# Designing a minibinder for a bacterial methyltransferase

The target is a type 11 methyltransferase from bacteria.

Target sequence: MNAEHLALCSSAEWAETVRRWIIPWVLDGVDLGDDVLEVGPGPGLTTDVLRTLTGRLTAVEVDRDLADALAGRLAGSNVEVVSADATATGLPAGRFSAAVCLTMLHHVPTAERQDALFAEVRRVLRPGGLFVGEDSLDSPDFRTLHHDDVCVPIAPAELAGRLAAVGFADVEVEVNEFAVRFRARRSAGGEPRQD

Starting binder sequence: NKKKERIKEKIKELKEQIEIIQRFMNKYDPKSPATQYMLKIMLSMAAEGIKEFMEEAKDDDELKKELKEIQKELAELEKKYEKSKKKKK

The predicted pose of the binder on its target:
Amino acid sequence: MNAEHLALCSSAEWAETVRRWIIPWVLDGVDLGDDVLEVGPGPGLTTDVLRTLTGRLTAVEVDRDLADALAGRLAGSNVEVVSADATATGLPAGRFSAAVCLTMLHHVPTAERQDALFAEVRRVLRPGGLFVGEDSLDSPDFRTLHHDDVCVPIAPAELAGRLAAVGFADVEVEVNEFAVRFRARRSAGGEPRQD
Amino acid sequence: NKKKERIKEKIKELKEQIEIIQRFMNKYDPKSPATQYMLKIMLSMAAEGIKEFMEEAKDDDELKKELKEIQKELAELEKKYEKSKKKKK
């Protein structure tokens, strides 16, 4: 990500758009619970909102410079920043009530690595824990934006099958003009169904 | 009353969004693909908000007038955005 792109993604104007429009759409009607994982916070505009929605937030960021900057900015808060690969976080199994992955999946270098990320999220979620995410739709303009960078867009039609194959259940996928959102529960690996 | 006050709050939010889009356009290079992509999202969200609340306000001439003025401002921003997409790279 070049300096201009990073400045745009960190701008006060974009922060207001994230807070007012994007996150409300993604999280409409969702309760994240008490211990939340954020995957790939980037500059942390989403983190600034998510940390107000839970008692404890852990943010996993692979870019060490971004991770260090975010940790410094949020020092003393309810946010812990972990510099790690999201496909292998080192975090405890079954820990989190929910995991949130916003606008970052297309930066994961392959669909196979995206599925590995889904599997790692499932591992660290509690049984019945919620995975919620969003990513940009594929388009010529979107691909031009990522000309010199990794760009592996999510195909909305395939996403439910991919999440189910990894062990998620109750998968919901919705699109708007510019993005896909998804919601899924870690399938009961020891929690009985209740009717 | 409560419905009218909710629509007034949304009108305030939409006016603020128009200002946010204007500041973003003035601050960043309009020829940049990243700028254009983020503007598309900002413009689309404002347009959706206006559409939703125009229907809710259809029976209140004052609220309709306010929403139409915002819609006019948004249309000018959309025109400016489309013009920037046609420029040479």

All structures and outcomes here are computed predictions, not measurements.

## Candidate 1: Tyr28Lys/Asp29Pro

In a binder loop, Tyr28 rests against the target's Leu8 and Ser11, while Asp29 makes no lasting contact. This variant is predicted to perform worse than the running best, so the starting design stays. Lys28 only grazes Ser11, and the binder's Phe24 loses Leu8. Poorer coverage of that leucine may be responsible, though proline could also disturb the loop.

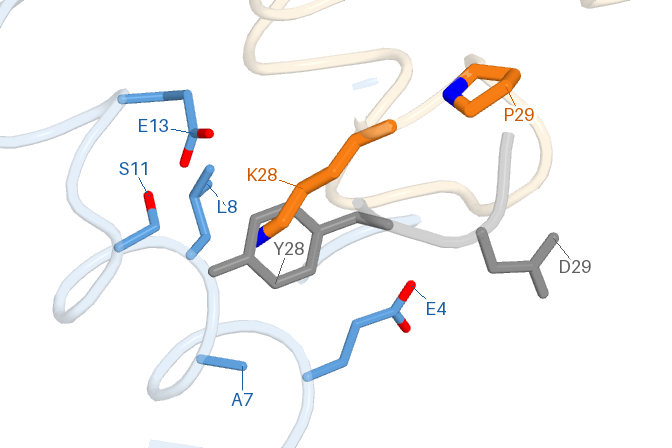
Tyr28Lys/Asp29Pro near target Leu8 and Ser11, with old side chains gray, new ones orange and target residues blue. Here and below, any dashes link polar atoms that lie close in one sampled model; the text counts only contacts that most of the models share.

## Candidate 2: Tyr28Arg/Thr35Asn

Tyr28 is swapped again, along with Thr35 of helix 2, which brushes target Glu4 and Leu8. The candidate is predicted to be a much weaker binder and is dropped. Neither new residue packs firmly, and the binder's Arg23 loses its salt bridge to target Glu13. Charged chains seem poor substitutes for the ring, although neither Tyr28 swap is tested alone.

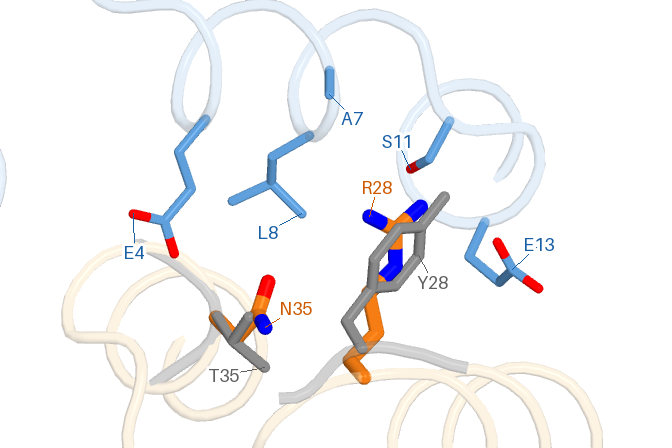
Tyr28Arg/Thr35Asn beside target Glu4, Leu8, Ser11 and Glu13.

## Candidate 3: Lys27Ala/Tyr37Pro/Met38Ile

Lys27 in helix 1 forms a salt bridge with target Glu13. In helix 2, Tyr37 hydrogen-bonds to target Ser136 and contacts Phe142 and Leu145, while Met38 meets Leu8, Cys9 and Trp14. With these swaps, predicted affinity falls sharply, and they are discarded. The binder cannot be placed reliably, so its new contacts are unknown. Helix-breaking proline is one suspect among the three.

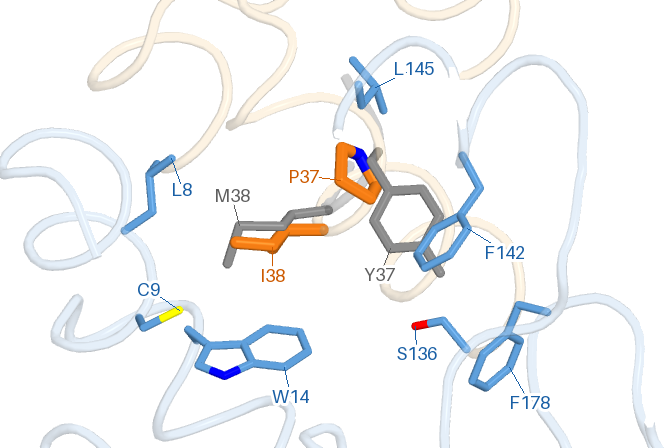
Met38Ile and Tyr37Pro near target Leu8, Trp14, Phe142 and Leu145.

## Candidate 4: Phe24Leu/Tyr37Asp

Phe24 in helix 1 lies against target Leu8 and Glu13, and Tyr37 reaches Ser136, Phe142 and Leu145. The variant is predicted to perform worse than the running best and is set aside. Leu24 keeps its partners, but Asp37 retains only Leu145. A short, charged side chain probably suits this hydrophobic patch poorly.

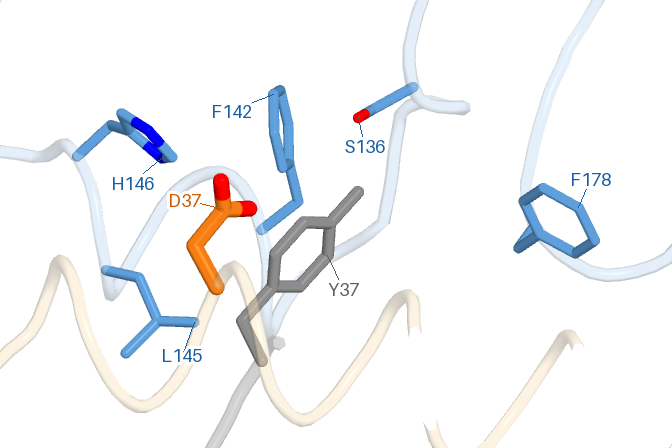
Tyr37Asp facing target Ser136, Phe142 and Leu145.

## Candidate 5: Gln17Lys/Ile41Leu/Met45Thr

Gln17 in helix 1 touches and hydrogen-bonds to target Trp21. In helix 2, Ile41 contacts target Trp14 and Phe178, and Met45 spans Thr17, Trp21, Ile22 and Phe178. This candidate is a weaker predicted binder and is not kept. Leu41 preserves its contacts, but Thr45 reaches only Trp21, and Lys17 loses the hydrogen bond while approaching the like-charged target Arg20. Either lost packing or repulsion could contribute.

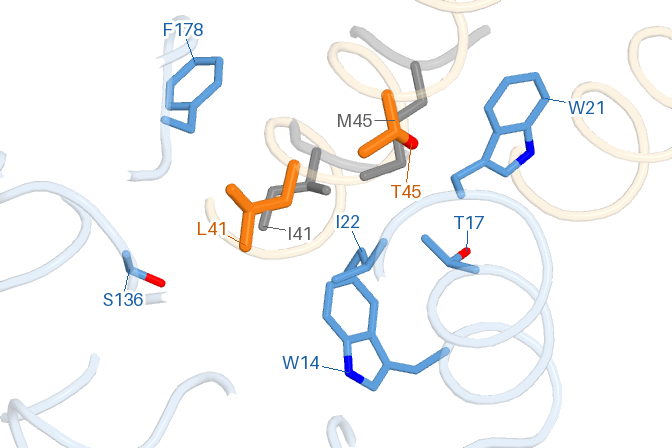
Met45Thr and Ile41Leu near target Trp14, Trp21, Ile22 and Phe178.

## Candidate 6: Met38Phe

Met38 sits against target Leu8, Cys9 and Trp14. When you put phenylalanine here, predicted affinity rises, and this becomes the running best. Phe38 keeps those partners and adds His5 and Leu145. This lone swap earns the credit, probably because a broad, rigid ring fills the largely hydrophobic site better than flexible methionine.

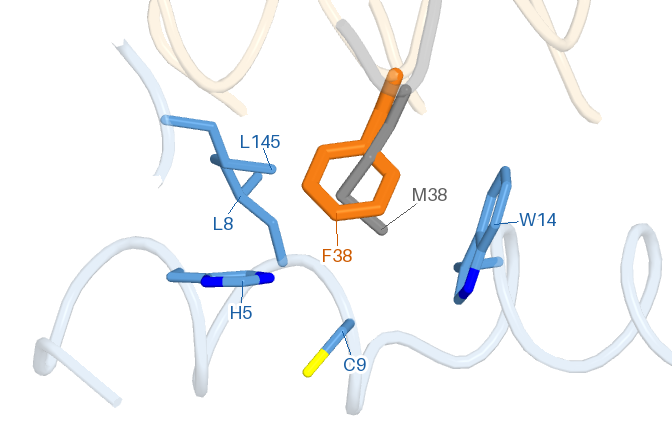
Met38Phe among target His5, Leu8, Cys9, Trp14 and Leu145.

## Candidate 7: Gln17Glu/Met45Phe

Gln17 now hydrogen-bonds to target Thr17 and Trp21, while Met45 touches Trp21 and Ile22. The variant is predicted to perform better than the running best and replaces it. Glu17 keeps the Trp21 bond, Phe45 adds packing on Thr17, and the binder's Glu13 gains a backbone hydrogen bond with target Arg20. Fuller packing or a negative charge near Arg20 may help, but the effects cannot be separated.

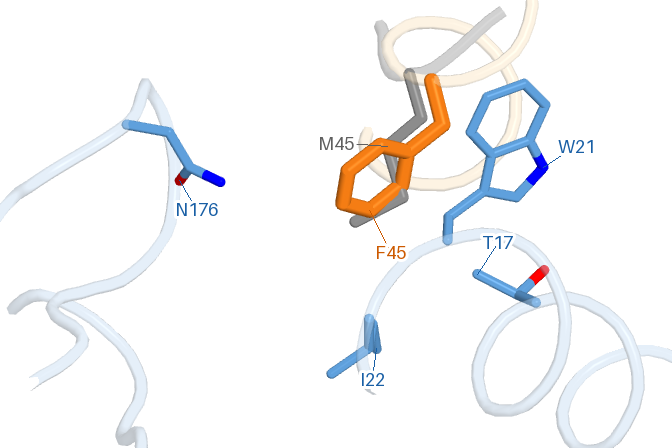
Met45Phe against target Thr17, Trp21 and Ile22.

## Candidate 8: Lys51Arg

Lys51, farther along helix 2, has no persistent target contact. The candidate is predicted to be about as effective a binder as the running best, which stays. Arg51 also makes no lasting contact, so exchanging one positive side chain for another presumably matters little here.

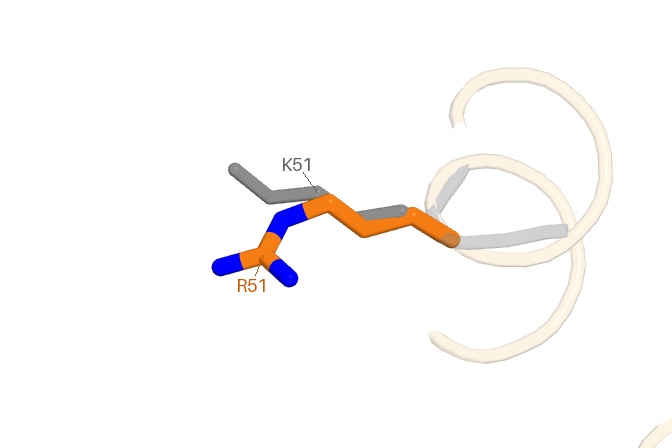
Lys51Arg, with no target residue near enough to draw.

## Candidate 9: Leu14Ile/Glu17Asp/Ala34Ile

Leu14 in helix 1 and Glu17 both engage target Trp21, while Ala34 in helix 2 touches Glu4. With these swaps, predicted affinity drops steeply, and none is kept. Ile14 loses Trp21, though Asp17 holds it and adds a salt bridge to Arg20. Ile34 meets target His5, Leu8 and Leu145, while the binder's Phe38 loses Leu145. Crowding near Phe38 or poorer coverage of Trp21 may outweigh the new contacts.

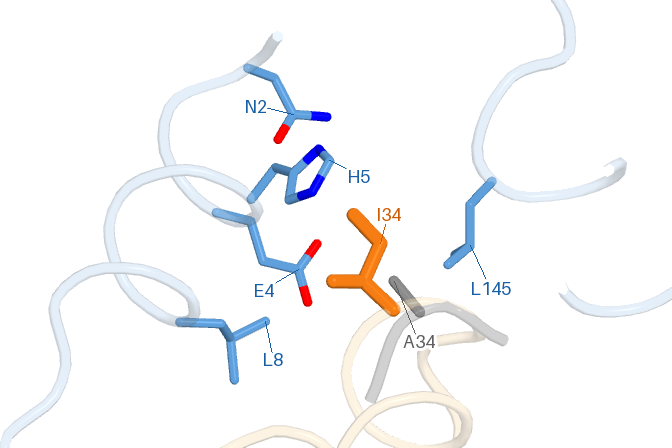
Ala34Ile near target Glu4, His5, Leu8 and Leu145.

## Candidate 10: Pro33Ser/Phe45Ile

Pro33, at the start of helix 2, skims target Thr144, and Phe45 covers Thr17, Trp21 and Ile22. The variant is predicted to perform on par with the running best and is not adopted. Ser33 stays peripheral, while Ile45 keeps Trp21 and trades the others for Phe178. Position 45 apparently accepts a sizeable hydrophobic side chain without a ring.

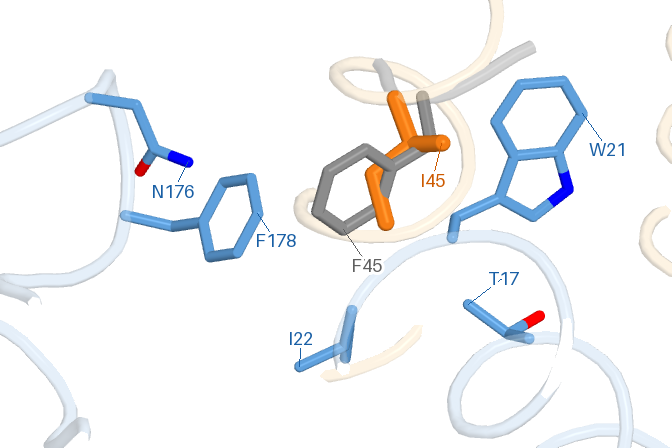
Phe45Ile near target Thr17, Trp21, Ile22 and Phe178.

## Candidate 11: Met42Lys/Ser44His

In helix 2, Met42 contacts target Glu13, Trp14 and Thr17, and Ser44 touches Phe178. This candidate is a far weaker predicted binder and is dropped. Lys42 hydrogen-bonds to target Thr17 and the Glu13 backbone, and His44 to Glu177, but the binder's Glu17 loses Trp21. The new bonds may not repay that loss or the cost of burying a charge beside Trp14.

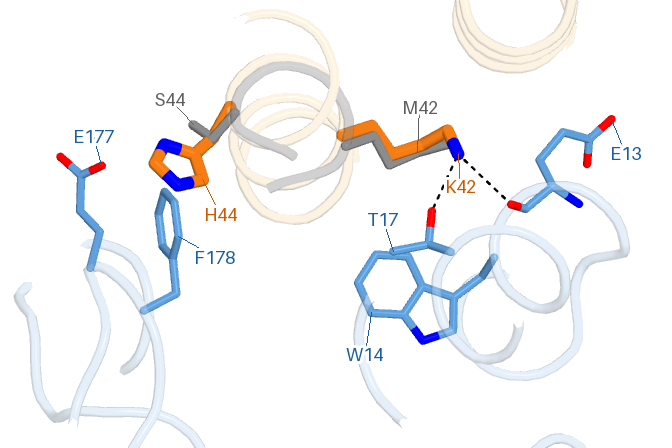
Met42Lys/Ser44His near target Glu13, Trp14, Thr17, Glu177 and Phe178.

## Candidate 12: Ile20Leu

Ile20 in helix 1 lies along target Glu13, Glu16 and Arg20. When you put leucine here, predicted affinity falls, so isoleucine stays. Leu20 keeps both glutamates but misses Arg20. Since the two side chains are isomers, shape probably decides this, with isoleucine's branching better fitting the carbon stems of these charged residues.

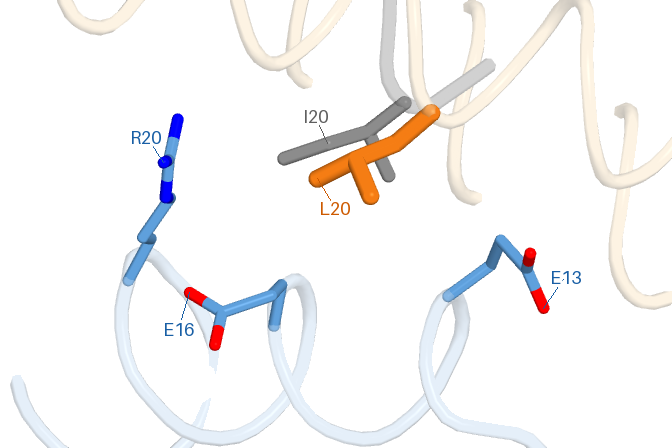
Ile20Leu beside target Glu13, Glu16 and Arg20.

## Candidate 13: Lys27Arg/Ala34Asn

Lys27 pairs with target Glu13, and Ala34 touches Glu4. The variant is predicted to perform about as well as the running best, which is retained. Arg27 preserves the salt bridge, suggesting that either positive residue serves. Asn34 adds a hydrogen bond to Glu4 and contact with Leu145, without evident benefit.

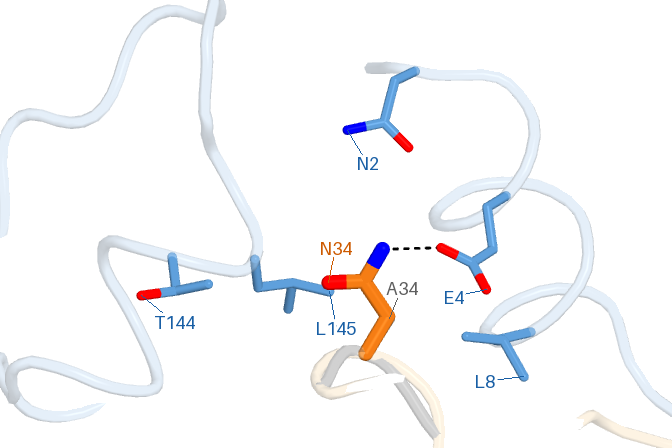
Ala34Asn near target Glu4 and Leu145.

## Candidate 14: Glu17Trp/Ser32Asn/Phe45Tyr

Glu17 hydrogen-bonds to target Trp21, the loop residue Ser32 does so to Glu4, and Phe45 covers Thr17, Trp21 and Ile22. This candidate is a stronger predicted binder and becomes the running best. Asn32 and Tyr45 keep their predecessors' partners. Trp17 gives up the hydrogen bond but spreads across target Glu16, Thr17, Arg20 and Trp21. Its broad ring is a plausible source of the gain, though it is not tested alone.

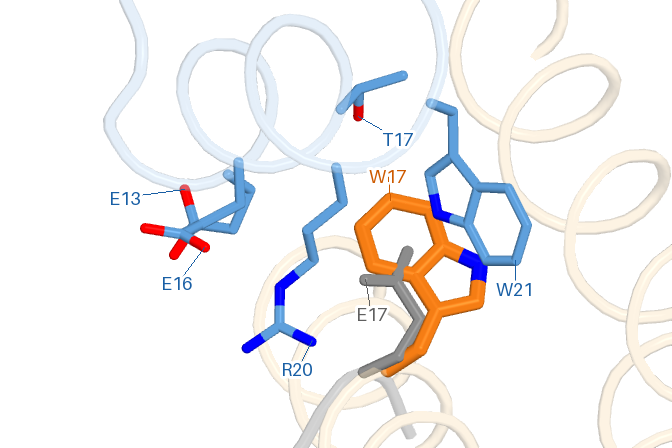
Glu17Trp against target Glu16, Thr17, Arg20 and Trp21.

## Candidate 15: Phe24Gly/Lys85Asn

Phe24 contacts target Leu8 and Glu13, and Lys85 in helix 3 now forms a salt bridge with Asp141. With these swaps, predicted affinity falls, and both are discarded. Gly24 scarcely reaches Glu13, Asn85 loses the bridge, and the binder's Tyr28 slips off Ser11. Either swap could be costly, and glycine may also loosen helix 1.

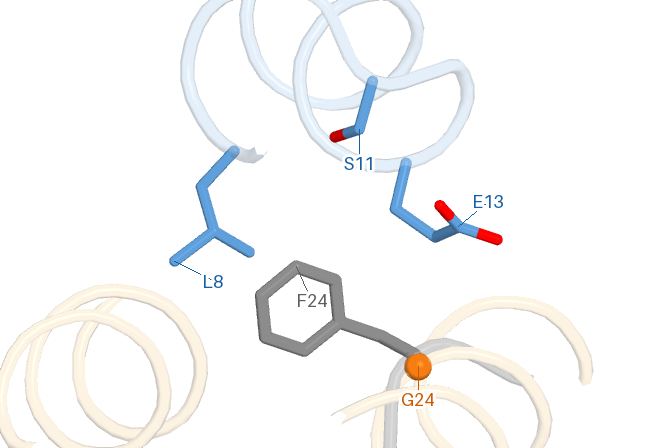
Phe24Gly near target Leu8, Ser11 and Glu13.

## Candidate 16: Thr35Val

Thr35 only brushes target Leu8. The variant is predicted to perform on par with the running best and is not adopted. Val35 replaces a hydroxyl with a methyl and settles against Leu8, but the added contact is probably too small to matter.

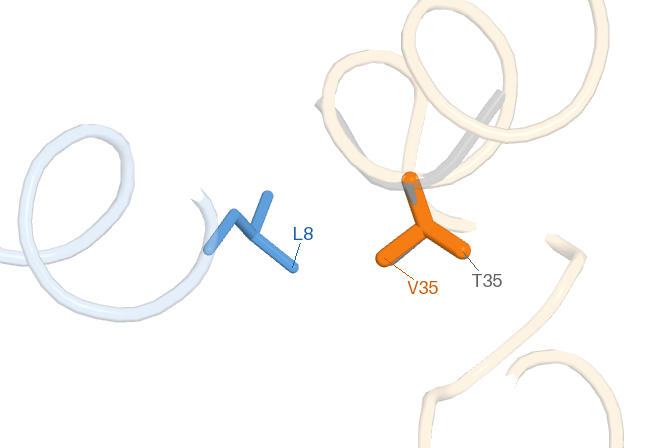
Thr35Val beside target Leu8.

## The final design

The overall best is candidate 14, which differs from the start by Gln17Trp/Ser32Asn/Met38Phe/Met45Tyr. It is predicted to bind far better than the starting design, with a confidently modelled interface.

Final binder sequence: NKKKERIKEKIKELKEWIEIIQRFMNKYDPKNPATQYFLKIMLSYAAEGIKEFMEEAKDDDELKKELKEIQKELAELEKKYEKSKKKKK

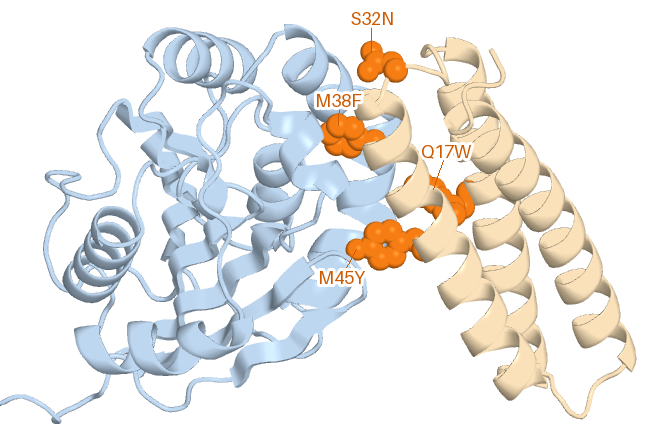
The final complex, with the target pale blue, the binder pale orange and side chains that differ from the start as orange spheres.

## What this target wants from a binder

The predictions favor broad hydrophobic packing from helices 1 and 2. The clearest preferences, each from a lone swap, are phenylalanine over methionine at binder position 38, in the site around target Leu8 and Trp14, and isoleucine over leucine at position 20. Around target Trp21, the favored combination is Leu14, Trp17 and a sizeable side chain at 45, whether aromatic or isoleucine. The binder's Phe24 and Tyr28 cover target Leu8, Tyr37 covers Phe142 and Leu145, and Ile41 meets Trp14 and Phe178.

Polar contacts border this core. Lysine or arginine at binder position 27 pairs with target Glu13, and the binder's Glu16 and Lys85 pair with target Arg20 and Asp141. Its Asn32 and Ser44 hydrogen-bond to target Glu4 and Glu177.

The predictions disfavor candidates with charges at binder positions 28, 37 or 42, proline at 37, glycine at 24, threonine at 45, or isoleucine at 14 and 34, though each comes with other swaps. Extra hydrogen bonds and salt bridges do not appear to compensate when packing at the core is lost.